Side-chain swaps in a minibinder against a MobA-like NTP transferase domain protein

The target is a MobA-like NTP transferase domain-containing protein from Gammaproteobacteria.

Target sequence: MTNKLSKPIIHACVLAAGQSSRFGKTKLTQIFRGLPMVQHALLAAQGACKNRVSLIVGHNADAVIEASGGLADSLILNSNFKNGLGSSIATAVNSTQQIADAVLIILGDQPLVSSQQLKMLIKTWSGSSNEIIASSYSGTEGPPILFPKDSYPSLINLKGELGAKKVMNNIQFSVKKIQLPSAGFDIDTQEDFNNLN

Starting binder: MSSAEDDPPPSRFFAELEGGLYAEFYVYEEDGEIHVELVRLFNLSDDSSDDISDEELEELIEEAMKRIERLFRLYLRARRRRRRRR

A model of the two together, with the target as the first chain:
């Protein structure tokens, strides 16, 4: 198994396609601790998956791309961003499944997630094609999530807000959970932004 | 290694054209021009838009290519502005 000695390829996808309805404006472009919010997630992704970072855009794509500062290695357009988080995950997996042994899904609105924490998720992954690594915070599981290759068929048609949880509940997959409290500080409202900035 | 390492890598864009039909594009800059190349079309569901005529499909692809070129130009501008902020 000569290729088994090769380091598995992990591709990071920063999801930035969603609407910011409760925030009242495009939150990912707002300056958070000296940088546009989306740049924090992109820098964390680059630290963990150097040169294998995609930015998924949709709502206000022009503004999000400009705020990204060119920190992504590729751009992915989700035309169906109104179909929720599931549609962005589906688009990310469809775009990267042929070049990655696993896809690391990262939200653009979790600016407190560090590259060191993402590296910990990657290090926890056994390399098994059926092992999902999920972050646990605030009494739930969610992104950052590492999705291995065997999960791709379940992800490529995903839609809605809760579809990823159905994939993680599927008995076919082994799910390992990593406590990641910093991911629980996602910014959904102007008040969240003000409290954490 | 020199200025060639400063050039952005090629990007891939994926866009839904209509009803579960997706297109993958390869996007790069060469000699100051942006090139957008269709790589493949693929259906993600059994309910893909079987009613799309060849003419409608060509129009959808061209519209996506124009939008992708515009978005990639913004990306290049943002990337260069960050590197040359002084």
């Amino acid at each position: 198994m000569t290729n088994k000695l090769s380091k598995p390829i992990i591709h990071a996808c920063v999801l930035a396609a969603g609407q910011s309805s409760r925030f009242g404006k495009t939150k990912l472009t707002q300056i958070f601790r000296g940088l546009p919010m989306v740049q924090h997630a992109l820098l964390a992704a680059q630290g963990a998956c150097k040169n294998r970072v995609s930015l998924i855009v949709g709502h206000n794509a022009d503004a999000v791309i400009e705020a990204s500062g060119g920190l992504a290695d590729s751009l992915i357009l989700n035309s169906n961003f109104k179909n929720g988080l599931g549609s962005s995950i589906a688009t990310a997996v469809n775009s990267t499944q042929q070049i990655a042994d696993a896809v690391l899904i990262i939200l653009g609105d979790q600016p407190l997630v560090s590259s060191q924490q993402l590296k910990m998720l990657i290090k926890t992954w056994s390399g098994s094609s059926n092992e999902i690594i999920a972050s646990s915070y605030s009494g739930t599981e969610g992104p950052p999530i590492l999705f291995p290759k065997d999960s791709y068929p379940s992800l490529i048609n995903l839609k809605g807000e809760l579809g990823a949880k159905k994939v993680m509940n599927n008995i076919q997959f082994s799910v390992k959970k990593i406590q990641l409290p910093s991911a629980g500080f996602d910014i959904d409202t102007q008040e969240d932004f003000n409290n954490l900035n | 290694m020199s200025s060639a390492e400063d050039d952005p890598p090629p990007s891939r864009f994926f866009a839904e054209l209509e009803g579960g039909l997706y297109a993958e594009f390869y996007v790069y800059e060469e000699d100051g021009e942006i090139h957008v190349e269709l790589v493949r079309l693929f259906n993600l569901s059994d309910d893909s838009s079987d009613d799309i005529s060849d003419e409608e499909l060509e129009e959808l692809i061209e519209e996506a290519m124009k939008r992708i070129e515009r978005l990639f130009r913004l990306y290049l501008r943002a990337r260069r502005r960050r590197r040359r902020r002084r």

All structures and binding changes here come from a model's prediction of each variant's interface, not from measurement.

1. F14T has a neutral predicted effect. Phe14, in the binder's first strand, rests against target Ile76 and Ser95. Threonine gives up this packing but hydrogen-bonds to Ser95 and keeps the backbone pairing with target Leu77, so the polar contact may offset the lost ring. Phe14 is retained.

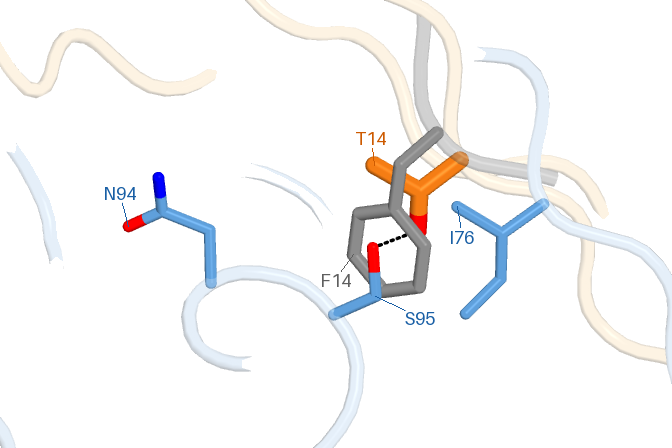
F14T is shown beside target Ile76, Asn94 and Ser95, with the old side chain gray, the new one orange and target residues blue. Dashes in these pictures mark polar contacts in a single prediction; the text counts only contacts that most of the models share.

2. R12P with F42W has a positive predicted effect and becomes the best design so far. Binder position 12 only brushes the target strand around Ser74 with either residue, and Trp42, in the third strand, touches target Asn94 less than phenylalanine did. Nearby, binder Phe14 and Glu16 gain backbone hydrogen bonds to target Leu75 and Leu77, respectively, and binder Ala15 meets Leu77. Closer strand pairing may explain the gain, though neither swap is tested alone.

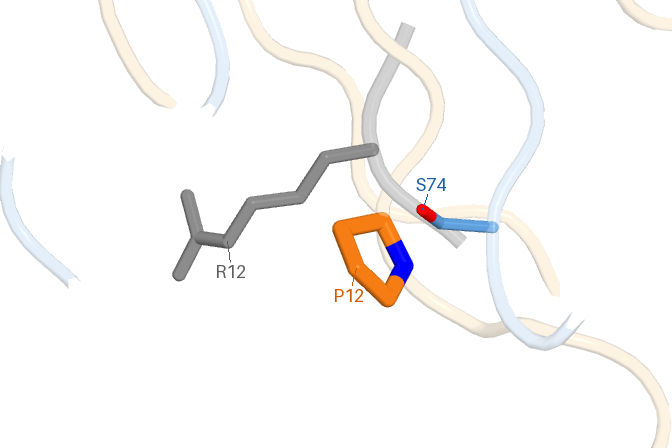
R12P is shown beside target Ser74.

3. For A4V with E16R, the predicted effect is strongly negative. Ala4, in the binder's first helix, had no lasting target contact, whereas binder Glu16 hydrogen-bonded along target Leu77, Ser79 and Asn80. The variant cannot be placed reliably on the target. The long, positively charged arginine is the likelier cause, but the pair leaves this uncertain. Both swaps are dropped.

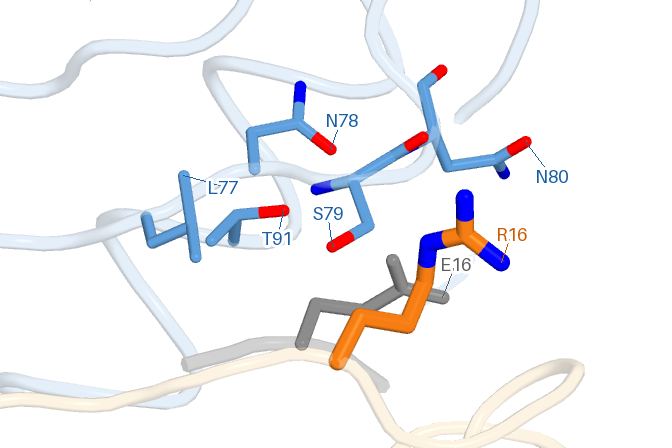
E16R is shown with target Leu77, Asn78, Ser79, Asn80 and Thr91, the variant overlaid on the earlier design's pose.

4. R70H and A78H, both in the binder's second helix, together have a negative predicted effect. His70 replaces a salt bridge to target Asp62 with a hydrogen bond and packing, while binder Arg67 takes up a bridge to Asp62 and leaves target Leu77. His78 meets target Glu66 and Gly69, as alanine did. The altered charge pairing or the extra bulk at 78 could be responsible, and neither swap is kept.

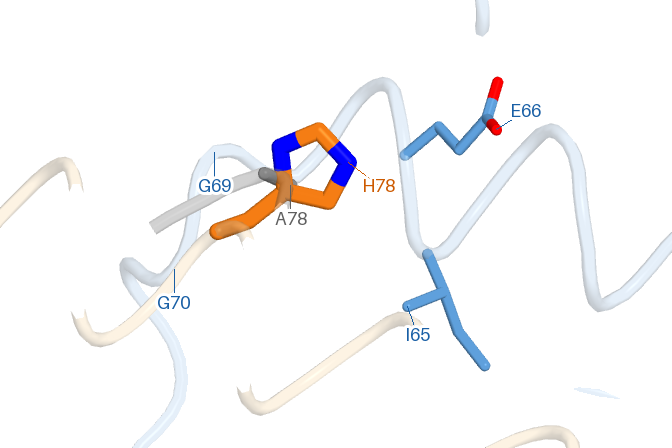
A78H is shown beside target Ile65, Glu66, Gly69 and Gly70.

5. R40M with L71F gives a large negative predicted effect. Binder Arg40 only grazed target Gln98, and methionine makes no lasting contact. Leu71, on the binder's second helix, sat against target Ala61, Asp62 and Ile65. Phenylalanine trades Asp62 for Leu77, and binder Tyr75 loses target Ile65. The ring may seat the helix less well, although R40M could contribute. The pair is set aside.

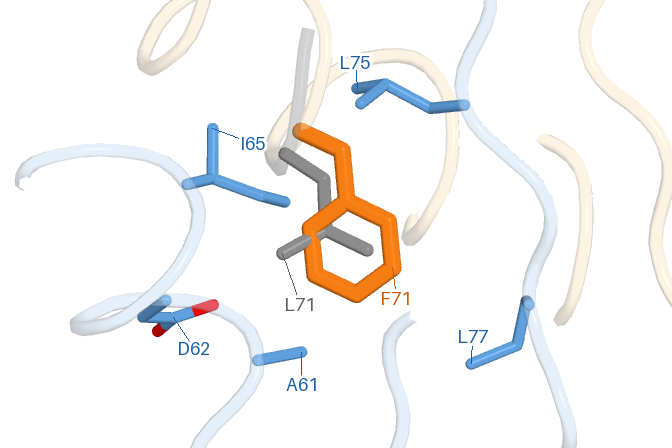
L71F is shown among target Ala61, Asp62, Ile65, Leu75 and Leu77.

6. The predicted effect of E63D with R82Y is positive, making this the best design so far. Binder position 63 stays clear of the target with either acid. Further along the second helix, Tyr82 loses arginine's hydrogen bond to the backbone of target Gly69, but still covers Gly69 and Leu71 and also reaches Gln39. A flat ring plausibly suits this loop surface, though its share of the gain is not isolated.

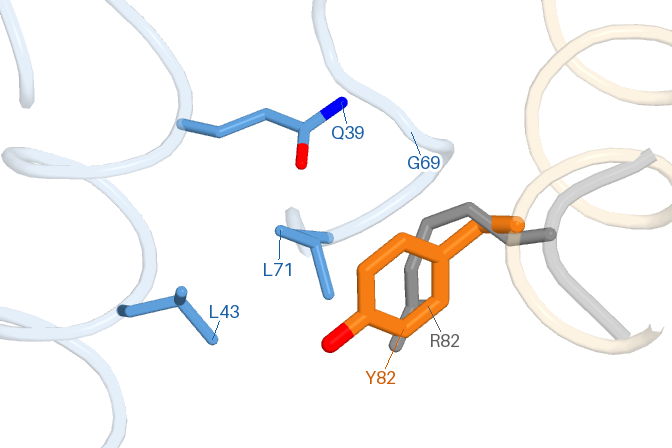
R82Y is shown with target Gln39, Leu43, Gly69 and Leu71.

7. Combining W42S and R77D has a negative predicted effect. Binder Trp42 and Arg77 lightly touched target Asn94 and Glu66, respectively, and neither replacement holds a contact. Binder Phe14 also loses its backbone bond to target Leu75, and binder Tyr22 its hydrogen bond to Asn94. Tryptophan may support its neighbours, or aspartate may be repelled by Glu66. Trp42 and Arg77 stay.

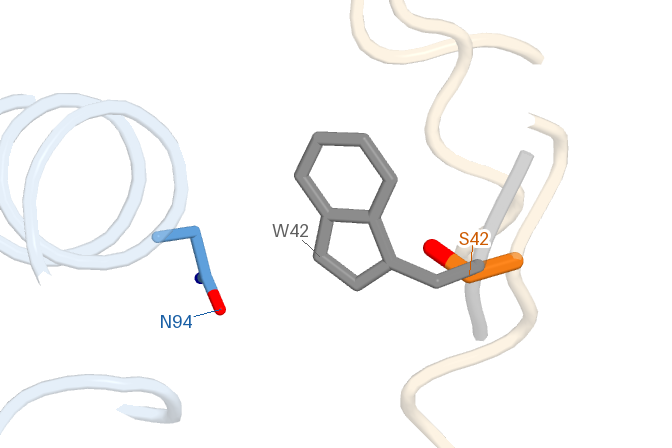
W42S is shown beside target Asn94.

8. Y22L with R79N is strongly negative in its predicted effect. Tyr22, in the binder's second strand, lay against target Thr91 and Asn94 and hydrogen-bonded to the latter, while binder Arg79 rested on target Gly70. Leucine has no hydroxyl and asparagine has less reach, so either could weaken the interface. The model finds no dependable placement for this variant, and it is dropped.

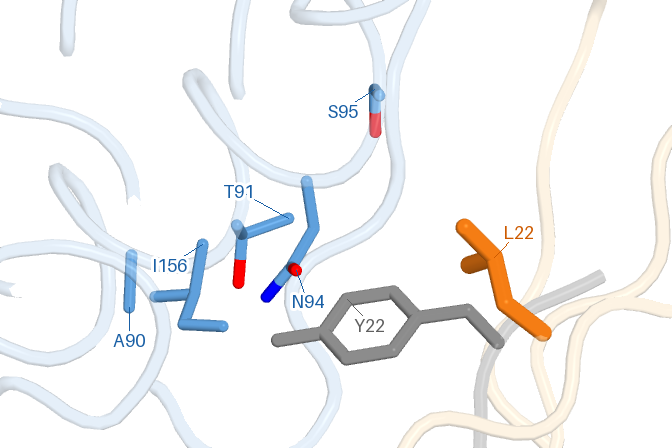
Y22L is shown with target Ala90, Thr91, Asn94, Ser95 and Ile156.

9. L44I with L71I produces a large negative predicted effect. In a binder loop, Ile44 keeps leucine's contact with target Asn94. Binder Ile71 holds target Ile65 but exchanges Ala61 and Asp62 for Leu77, and binder Tyr75 loses Ile65. The resemblance to L71F suggests that this site needs leucine's shape as well as its hydrophobicity, though both tests include a second swap. Both leucines are retained.

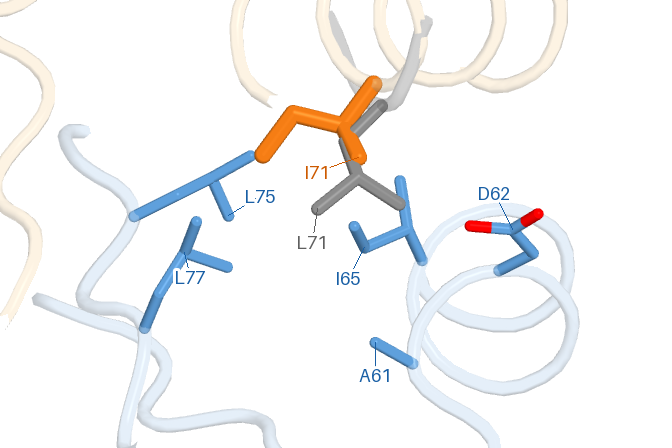
L71I is shown among target Ala61, Asp62, Ile65, Leu75 and Leu77.

10. S11V alone has a positive predicted effect and gives the best design so far. Serine, in the binder's first strand, skimmed target Asp73, and valine skims both Asp73 and Ser74. The neighbouring Pro12 now settles against target Ser74 and forms a backbone hydrogen bond with Leu75, although binder Tyr82 loses target Gln39. Valine's preference for strand conformations may help extend the pairing between the chains.

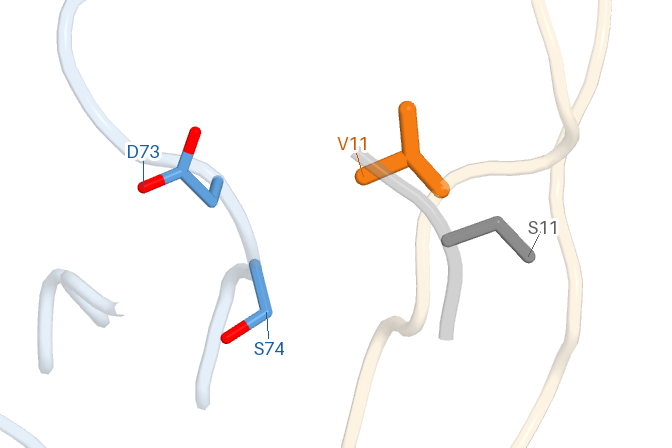
S11V is shown beside target Asp73 and Ser74.

11. With E16Y, the predicted effect is strongly negative. Binder Tyr16 preserves the backbone hydrogen bonds with target Leu77 and Ser79, but merely leans against Asn80, to which glutamate hydrogen-bonded. Taken with the variant containing E16R, this suggests that the site favors an acidic hydrogen-bond acceptor over a larger side chain. Glu16 stays.

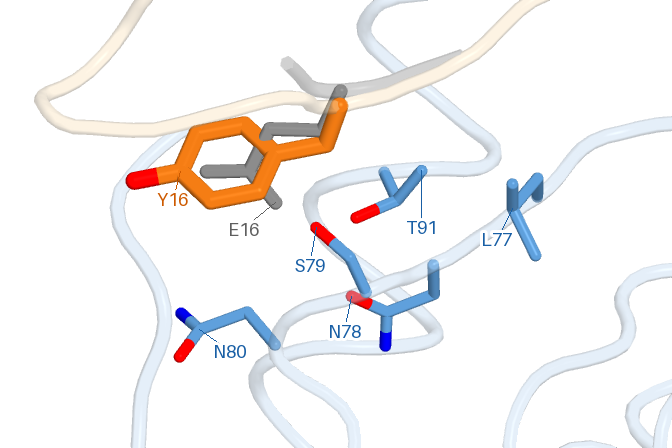
E16Y is shown with target Leu77, Asn78, Ser79, Asn80 and Thr91.

12. E33R with E37D leaves predicted binding essentially unchanged. Both positions lie in the binder's third strand and have no lasting target contact before or after, which probably explains why even a charge reversal matters little. The swaps are not carried forward.

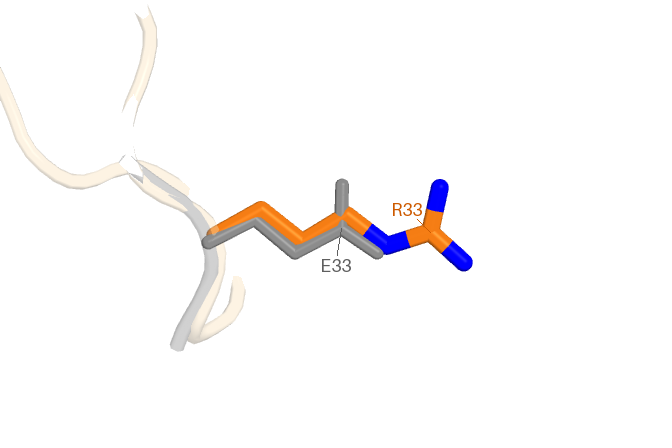
E33R is shown with no target residue near enough to draw.

13. A large negative predicted effect follows F13N. Binder Phe13 lay against target Leu75, whereas asparagine hydrogen-bonds to that residue's backbone. The binder shifts, making new contacts elsewhere while its Pro12 and Phe14 lose their backbone bonds to Leu75. The ring's nonpolar contact appears to hold the strand in place, and Phe13 is retained.

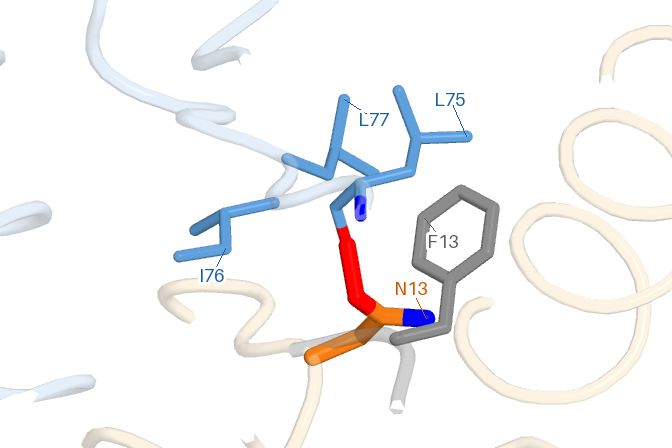
F13N is shown beside target Leu75, Ile76 and Leu77.

14. L74I is about neutral in its predicted effect. Leu74, in the binder's second helix, touches target Asp62, and isoleucine adds Ile65 and Glu66. The wider contact brings no clear gain, so this position seems to accept either shape. Leucine stays.

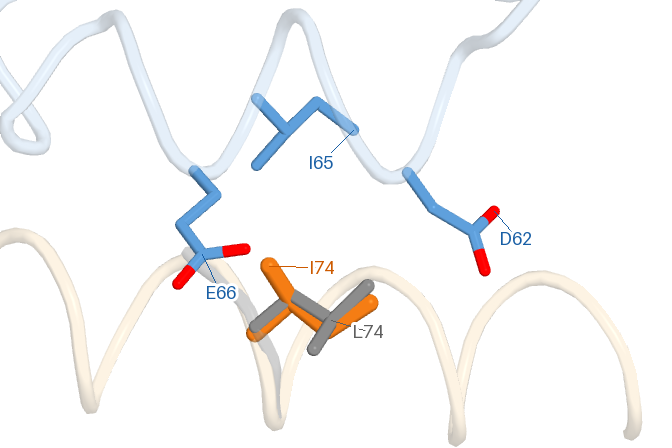
L74I is shown beside target Asp62, Ile65 and Glu66.

15. A78M has a strongly negative predicted effect. Binder Met78 meets target Glu66 and Gly69, as alanine did, but binder Tyr75 loses target Gly70, and Pro12 loses its contacts with target Ser74 and Leu75. The longer side chain probably crowds a close approach between helix and target, consistent with the variant containing A78H. Ala78 is kept.

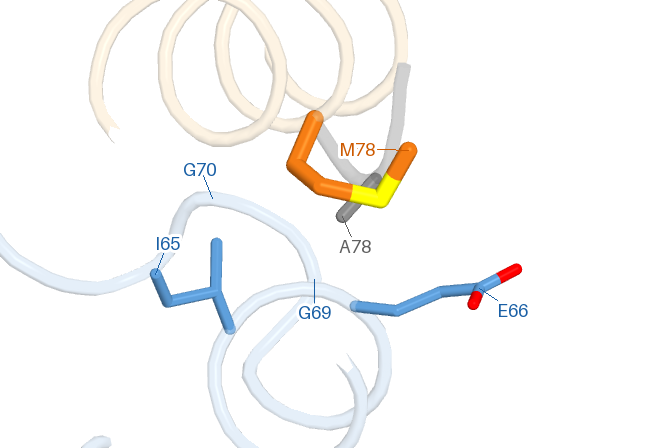
A78M is shown beside target Ile65, Glu66, Gly69 and Gly70.

The best design overall is variant 10, which carries S11V, R12P, F42W, E63D and R82Y. Its modelled interface is confident, and its predicted binding is far better than that of the starting binder.

Final binder: MSSAEDDPPPVPFFAELEGGLYAEFYVYEEDGEIHVELVRLWNLSDDSSDDISDEELEELIEDAMKRIERLFRLYLRARRRYRRRR

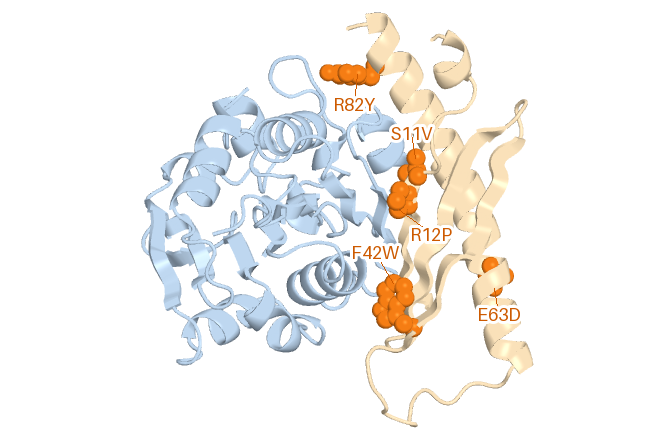
The final complex is shown with the target pale blue, the binder pale orange and the side chains that differ from the start as orange spheres.

The predictions favor a binder that pairs a strand with target Leu75 to Leu77 and lays a helix across the surface from Ala61 to Leu71. On the binder's strand, they favor valine at 11, a nonpolar ring at 13 against target Leu75, and glutamate at 16 to hydrogen-bond with Asn80. Position 14 accepts phenylalanine or threonine. Pro12, Trp42 and a Tyr22 that bonds to target Asn94 also belong to the preferred design, on evidence from paired swaps only.

On the binder's helix, the predictions favor small alanine at 78 and, less certainly, leucine at 71 against target Ile65, tyrosine at 82 over Gly69 and Leu71, and arginines at 70 and 77 facing Asp62 and Glu66. Binder Tyr75, never varied, hydrogen-bonds to the backbone of target Gly70 and Ala72, and position 74 takes leucine or isoleucine. The changes to avoid are asparagine at 13, larger side chains at 16 or 78, a reshaped side chain at 71, and swaps that loosen the backbone pairing between the strands.